Designing a minibinder against an Enterobacteriaceae glyoxalase

The target is a glyoxalase from Enterobacteriaceae, and the sequence used here may cover just one domain of it.

Target sequence: MAVTAGVQHIGLAVSKLEESAAFFTNILGWEEVKRREDYPAIFVRDDALTITLWKTQTDEPITFNRKTNVGLHHLALRVENKVDLFRLVDLLKANQIEIEFEPTLIREGPSMHMMCYEPSGIRIEFYYPG

The binder is a helical miniprotein of 85 residues.

Starting design: MSLSERLARKLIRRFGLNKKEIEQFAEYARERFEEAKGKSPEEQEALLEELVEHASVFFFGGPLKSFMKLARKWLRAIKREVLGQ

The site centers on a helical stretch of the target, where hydrophobic Val83, Phe86 and Val89 lie among charged Lys82, Arg87, Asp90 and Lys93. Around it are the target's Met112 and Tyr128 in strands, and Asn81, Glu102, Pro103 and Leu105 in loops. The binder faces this patch with helix 2 (Glu21, Tyr28, Glu31, Arg32) and helix 3 (Glu50, His54, Val57, Phe58).

All structures and binding effects here are computed rather than measured, so they may be mistaken. Each variant is built on, and compared with, the best design so far, which I call the working design.

1. E21A/Y28F. Binder Glu21 forms a salt bridge with target Lys82. Binder Tyr28 lies against the target's Val83, Phe86, Arg87 and Asp90, hydrogen-bonding to the last. Predicted status: affinity greatly diminished, so the starting design stays. The variant cannot be placed reliably on the target. Alanine has no charge and phenylalanine no hydroxyl, so two polar links are probably lost together, and their shares cannot be separated.

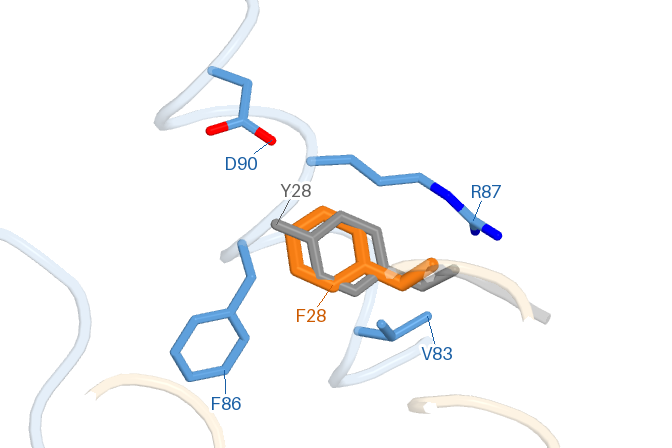
Y28F beside target Val83, Phe86, Arg87 and Asp90, with the old side chain in gray, the new one in orange and target residues in blue. Dashes in these pictures mark polar contacts in a single prediction; only those that persist from model to model count as bonds in the text.

2. Q24S/F58L. Binder Gln24 only grazes target Asn81 and Val83. Binder Phe58 rests against the target's Lys82, Val83 and Phe86, with a backbone hydrogen bond to Lys82. Predicted binding drops, and neither swap is kept. Ser24 brushes target Val83 and Arg87, while Leu58 keeps the partners the ring had. The contacts therefore explain little, though leucine may fill the space less completely.

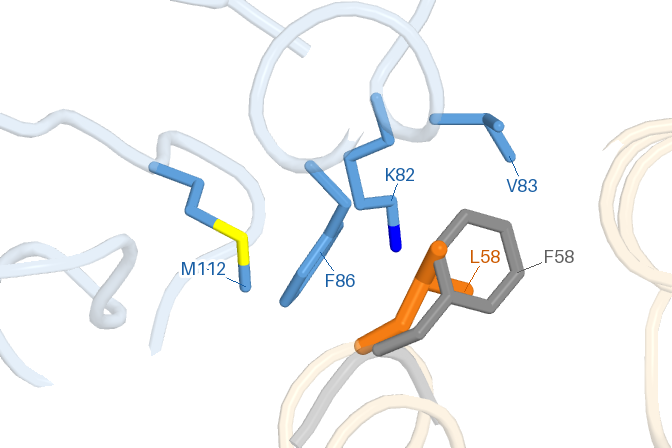
F58L with target Lys82, Val83, Phe86 and Met112.

3. Y28N/F60W. Binder Tyr28 spans the target helix from Val83 to Asp90, while binder Phe60 just reaches target Leu105. With these swaps, engagement is expected to be severely impaired, and the pair is discarded. No trustworthy binding pose emerges. Asparagine can hydrogen-bond but lacks tyrosine's reach and broad face, a plausible cause, although the bulkier Trp60 could also contribute.

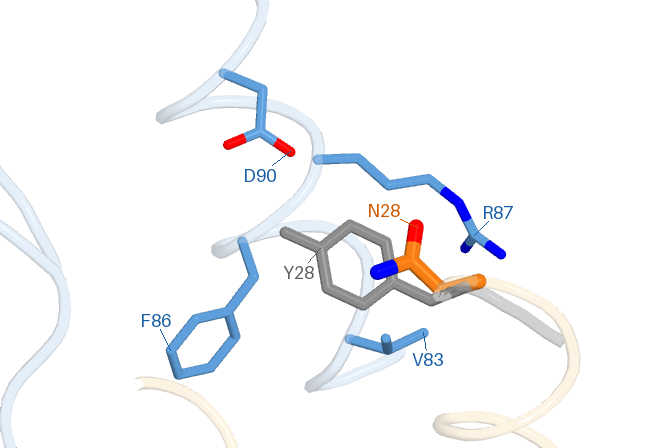
Y28N, with the variant overlaid on the earlier design's pose, near target Val83, Phe86, Arg87 and Asp90.

4. H54R. Binder His54, in helix 3, sits against target Phe86. The computed annotation is affinity-enhancing, and this becomes the working design. Arg54 keeps the Phe86 contact, extends to target Val89 and forms a salt bridge with target Asp90. Arginine seems to suit this spot because its long stem can lie along hydrophobic surface while its tip meets the acid. The gain comes despite the like charge of target Lys93 nearby.

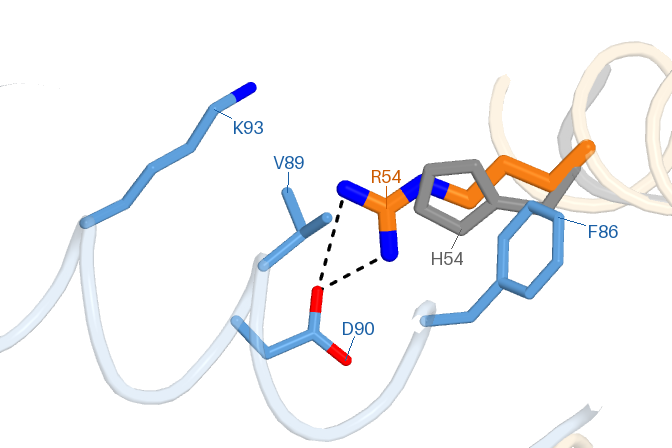
H54R with target Phe86, Val89, Asp90 and Lys93.

5. L3E/P63K. Binder Leu3 is in helix 1 and Pro63 is in a loop, and neither has a lasting contact with the target. The predicted verdict is essentially unchanged binding, and the swaps are not carried forward. Glu3 and Lys63 also stay clear of the target, which probably explains why such different chemistry matters so little.

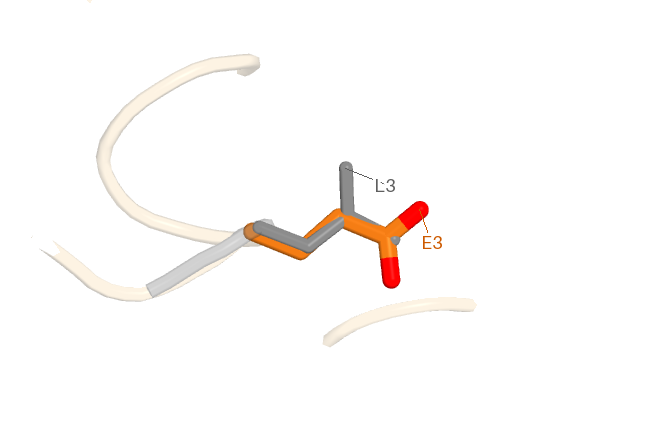
L3E, with no target residue near enough to draw.

6. E21D/R54M. Binder Glu21 pairs with target Lys82, and binder Arg54 pairs with target Asp90 while touching Phe86 and Val89. Modelled status: affinity sharply diminished, so the working design stands. Asp21 only skims Lys82, and Met54 retains just Phe86. Both salt bridges are gone, apparently for different reasons: aspartate has the charge but is one carbon shorter, while methionine has a long stem but no charge.

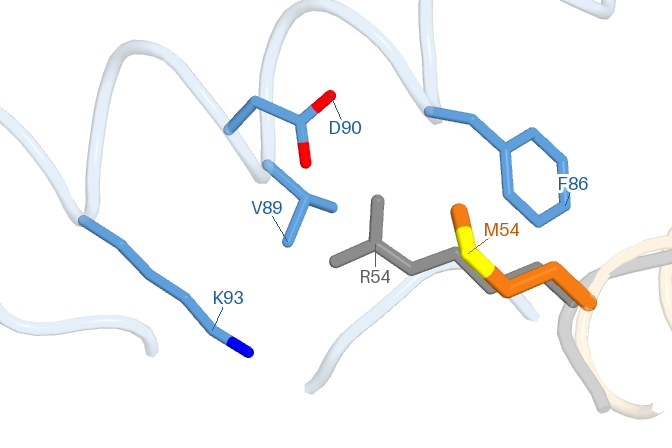
R54M with target Phe86, Val89, Asp90 and Lys93.

7. R54Q/F60D. Binder Arg54 contacts the target's Phe86, Val89 and Asp90, and binder Phe60 lightly touches target Leu105. Predicted binding falls steeply, and both swaps are dropped. Gln54 holds on to Phe86 but loses Val89 and the salt bridge. Asp60 settles against Leu105, where a carboxylate gains little and may pay for shedding water. Either change could account for the loss.

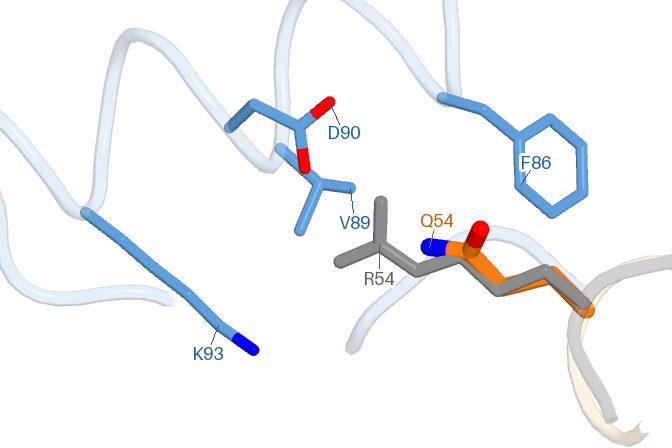
R54Q with target Phe86, Val89, Asp90 and Lys93.

8. E27Q. Binder Glu27, in helix 2, makes only glancing contact with target Arg87. Engagement will likely be preserved at about the same level, and the working design is left as it is. Gln27 grazes Arg87 just as the acid did. Opposite charges can be neighbors without forming a steady salt bridge, and this one appears dispensable.

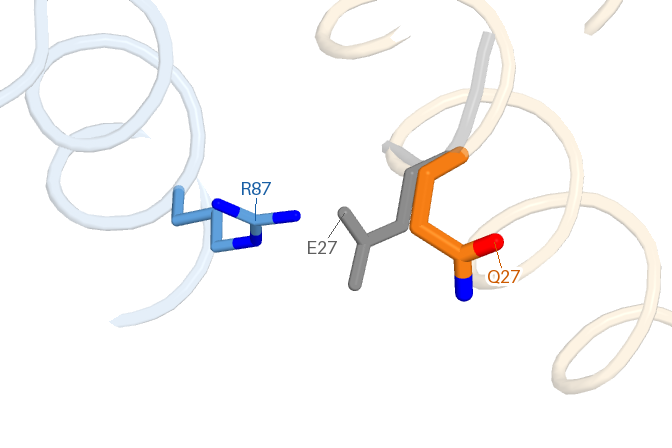
E27Q beside target Arg87.

9. E27P/E31T. Binder Glu27 skims target Arg87, whereas Glu31, one turn along, forms a salt bridge with it. The computed annotation is affinity-reducing, and the pair is set aside. Neither new residue keeps a steady hold on the target. Since removing the charge at 27 was tolerated, the likelier causes are the lost Glu31 bridge, proline's tendency to disrupt a helix, or both.

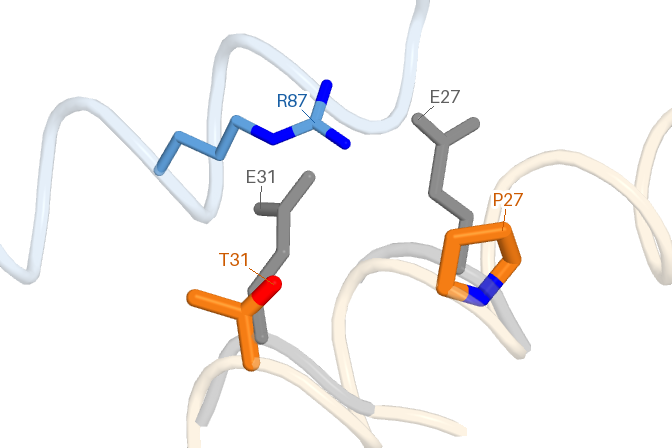
E27P and E31T beside target Arg87.

10. Q24N/F58Q. In the working design, binder Gln24 leans on target Val83, and binder Phe58 covers the target's Lys82, Val83 and Phe86. The predicted verdict is greatly reduced binding, so neither swap is adopted. The modelled complex is too uncertain to read contacts from. I suspect mainly Gln58, which replaces a ring with a polar amide on a largely hydrophobic surface, but Asn24 is not tested alone.

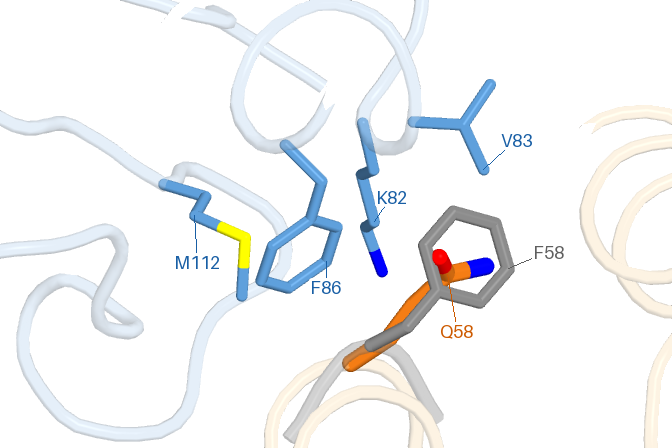
F58Q with target Lys82, Val83, Phe86 and Met112.

11. E21I/E31K. These binder glutamates form salt bridges with target Lys82 and Arg87, respectively. Predicted status: affinity heavily diminished, with the working design retained. No dependable pose is found. Isoleucine cannot pair with a charge, and Lys31 would bring a positive charge toward Arg87, so one attraction presumably disappears while the other turns into repulsion.

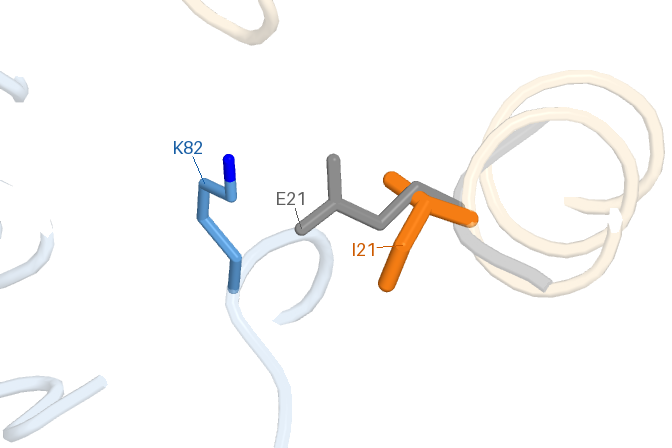
E21I, with the variant overlaid on the earlier design's pose, near target Lys82.

12. Q24L/R54K. Binder Gln24 touches target Val83, and binder Arg54 lies along target Phe86 and Val89 while bridging to Asp90. Computed binding declines, and the swaps are not kept. Leu24 still touches Val83. Lys54 keeps Phe86 and the salt bridge but no longer reaches Val89 or sits near target Lys93. Charge alone may not replace arginine's broad guanidinium group, though the leucine could also be responsible.

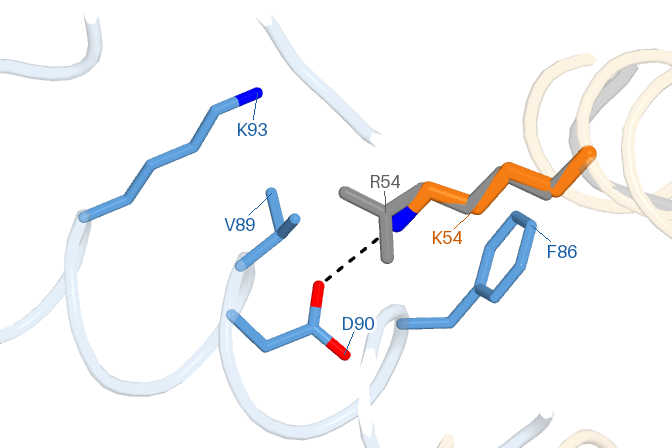
R54K with target Phe86, Val89, Asp90 and Lys93.

13. Q24D/F25W. Binder Gln24 rests on target Val83, which its neighbor Phe25 only brushes. Engagement is expected to be enhanced, and both swaps join Arg54 in the working design. Asp24 maintains the Val83 contact, while Trp25 presses against both Val83 and Phe86 of the target. The larger indole covering more hydrophobic surface is an appealing explanation, but the gain can only be credited to the pair.

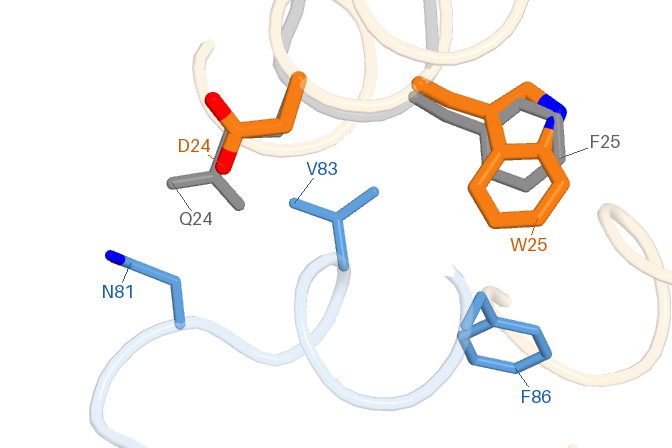
Q24D and F25W with target Asn81, Val83 and Phe86.

14. E21Q/V57E. Binder Glu21 bridges to target Lys82, and binder Val57 nestles against target Phe86. The predicted annotation is strongly affinity-reducing, and the variant is dropped. Its placement on the target is unreliable. Gln21 would give up the ionic pairing, and Glu57 would put a charge against an aromatic face, so both swaps are plausible causes.

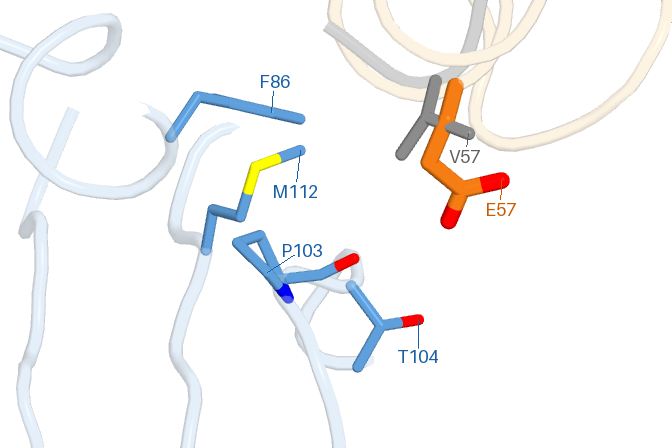
V57E, with the variant overlaid on the earlier design's pose, near target Phe86, Pro103, Thr104 and Met112.

15. Y28H/R32K. Binder Tyr28 contacts the target's Val83, Phe86, Arg87 and Asp90, hydrogen-bonding to the acid. Binder Arg32 lies against the same Asp90 and forms a salt bridge with it. The modelled verdict is reduced binding, so the working design stays. His28 keeps Val83 and Arg87 but loses Phe86 and Asp90, hydrogen bond included. Lys32 retains the bridge without the close packing. Both smaller side chains seem to cover this end of the site less well.

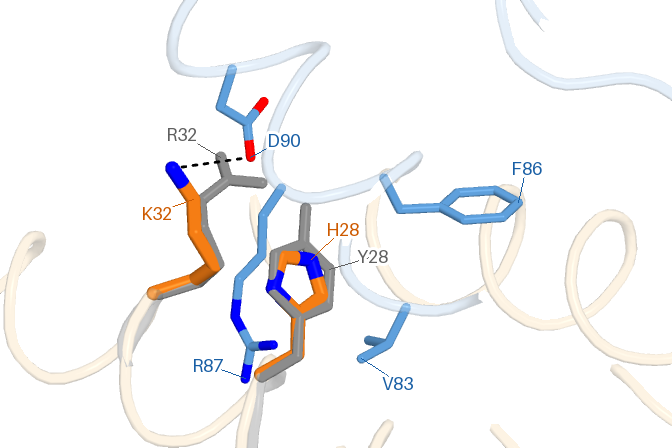
Y28H and R32K with target Val83, Phe86, Arg87 and Asp90.

16. E21Q/F58I. Binder Glu21 and Phe58 both engage target Lys82, through a salt bridge and a backbone hydrogen bond respectively, and the ring also meets target Val83 and Phe86. Predicted status: affinity much diminished, and the swaps are discarded. Gln21 merely grazes target Lys82 and Tyr128. Ile58 keeps the hydrogen bond and its contacts with Lys82 and Phe86, but loses Val83. Elsewhere, binder Asp24 slips off Val83 and Tyr28 loses its packing against target Asp90, suggesting a wider loosening of the fit.

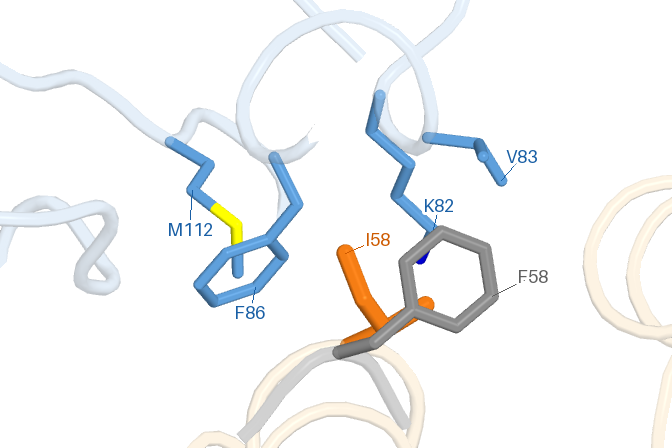
F58I with target Lys82, Val83, Phe86 and Met112.

17. F58T. Binder Phe58 lies across the target's Lys82, Val83 and Phe86, with its backbone bonded to Lys82. Predicted binding drops sharply, and phenylalanine stays. Thr58 keeps the hydrogen bond but touches only Lys82. Binder Glu21 draws snug against that lysine, while binder Val57 loses target Phe86 and Tyr28 loses its packing against target Asp90. This single swap shows that the side chain matters even when the backbone bond survives, probably because the ring both covers the hydrophobic patch and helps seat its neighbors.

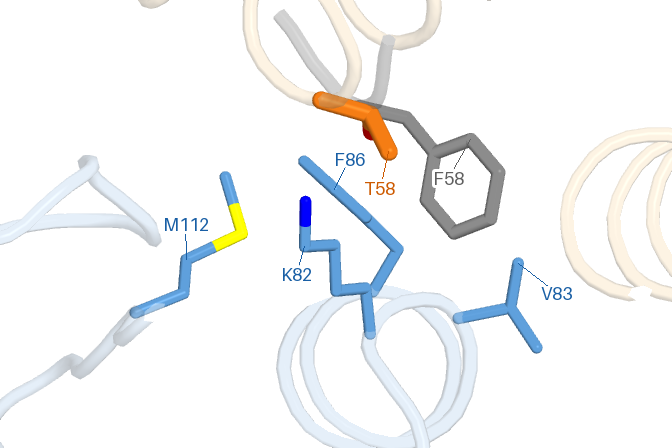
F58T with target Lys82, Val83, Phe86 and Met112.

The best design overall is variant 13, carrying Q24D/F25W/H54R. It is predicted to bind far better than the starting design, and its interface is modelled with confidence.

Final design: MSLSERLARKLIRRFGLNKKEIEDWAEYARERFEEAKGKSPEEQEALLEELVERASVFFFGGPLKSFMKLARKWLRAIKREVLGQ

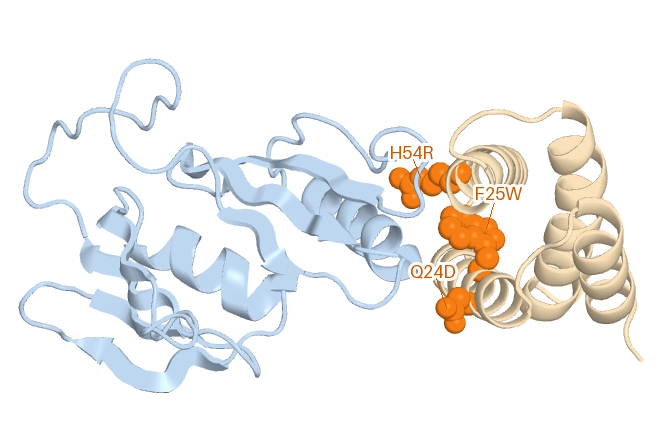
The whole final complex, with the target in pale blue, the binder in pale orange and the side chains that differ from the start as orange spheres.

The predictions favor a binder that covers target Val83 and Phe86 with large aromatic side chains: Phe58, Tyr28 and Trp25, supported by a hydrophobic Val57. Position 58 has the most direct evidence, since threonine alone is very costly there and no variant replacing the ring holds level. Tyr28 also offers a hydroxyl to target Asp90. Trp25 is favored together with Asp24, which rests on Val83.

Around that core, the predictions favor long side chains that complement the target's charges: Glu21 for Lys82, Glu31 for Arg87, and Arg32 and Arg54 for Asp90. The benefit of Arg54 is isolated by a single swap. The case for the others rests on paired swaps, although every variant that alters Glu21 fares far worse.

They argue against shortening or neutralizing those charged residues, shrinking the rings at 28 and 58, putting an acid at 57 against target Phe86, or facing target Arg87 with a positive charge at 31. Proline within helix 2 is also suspect. The swaps tried at 3 and 63, and glutamine at 27, make little predicted difference.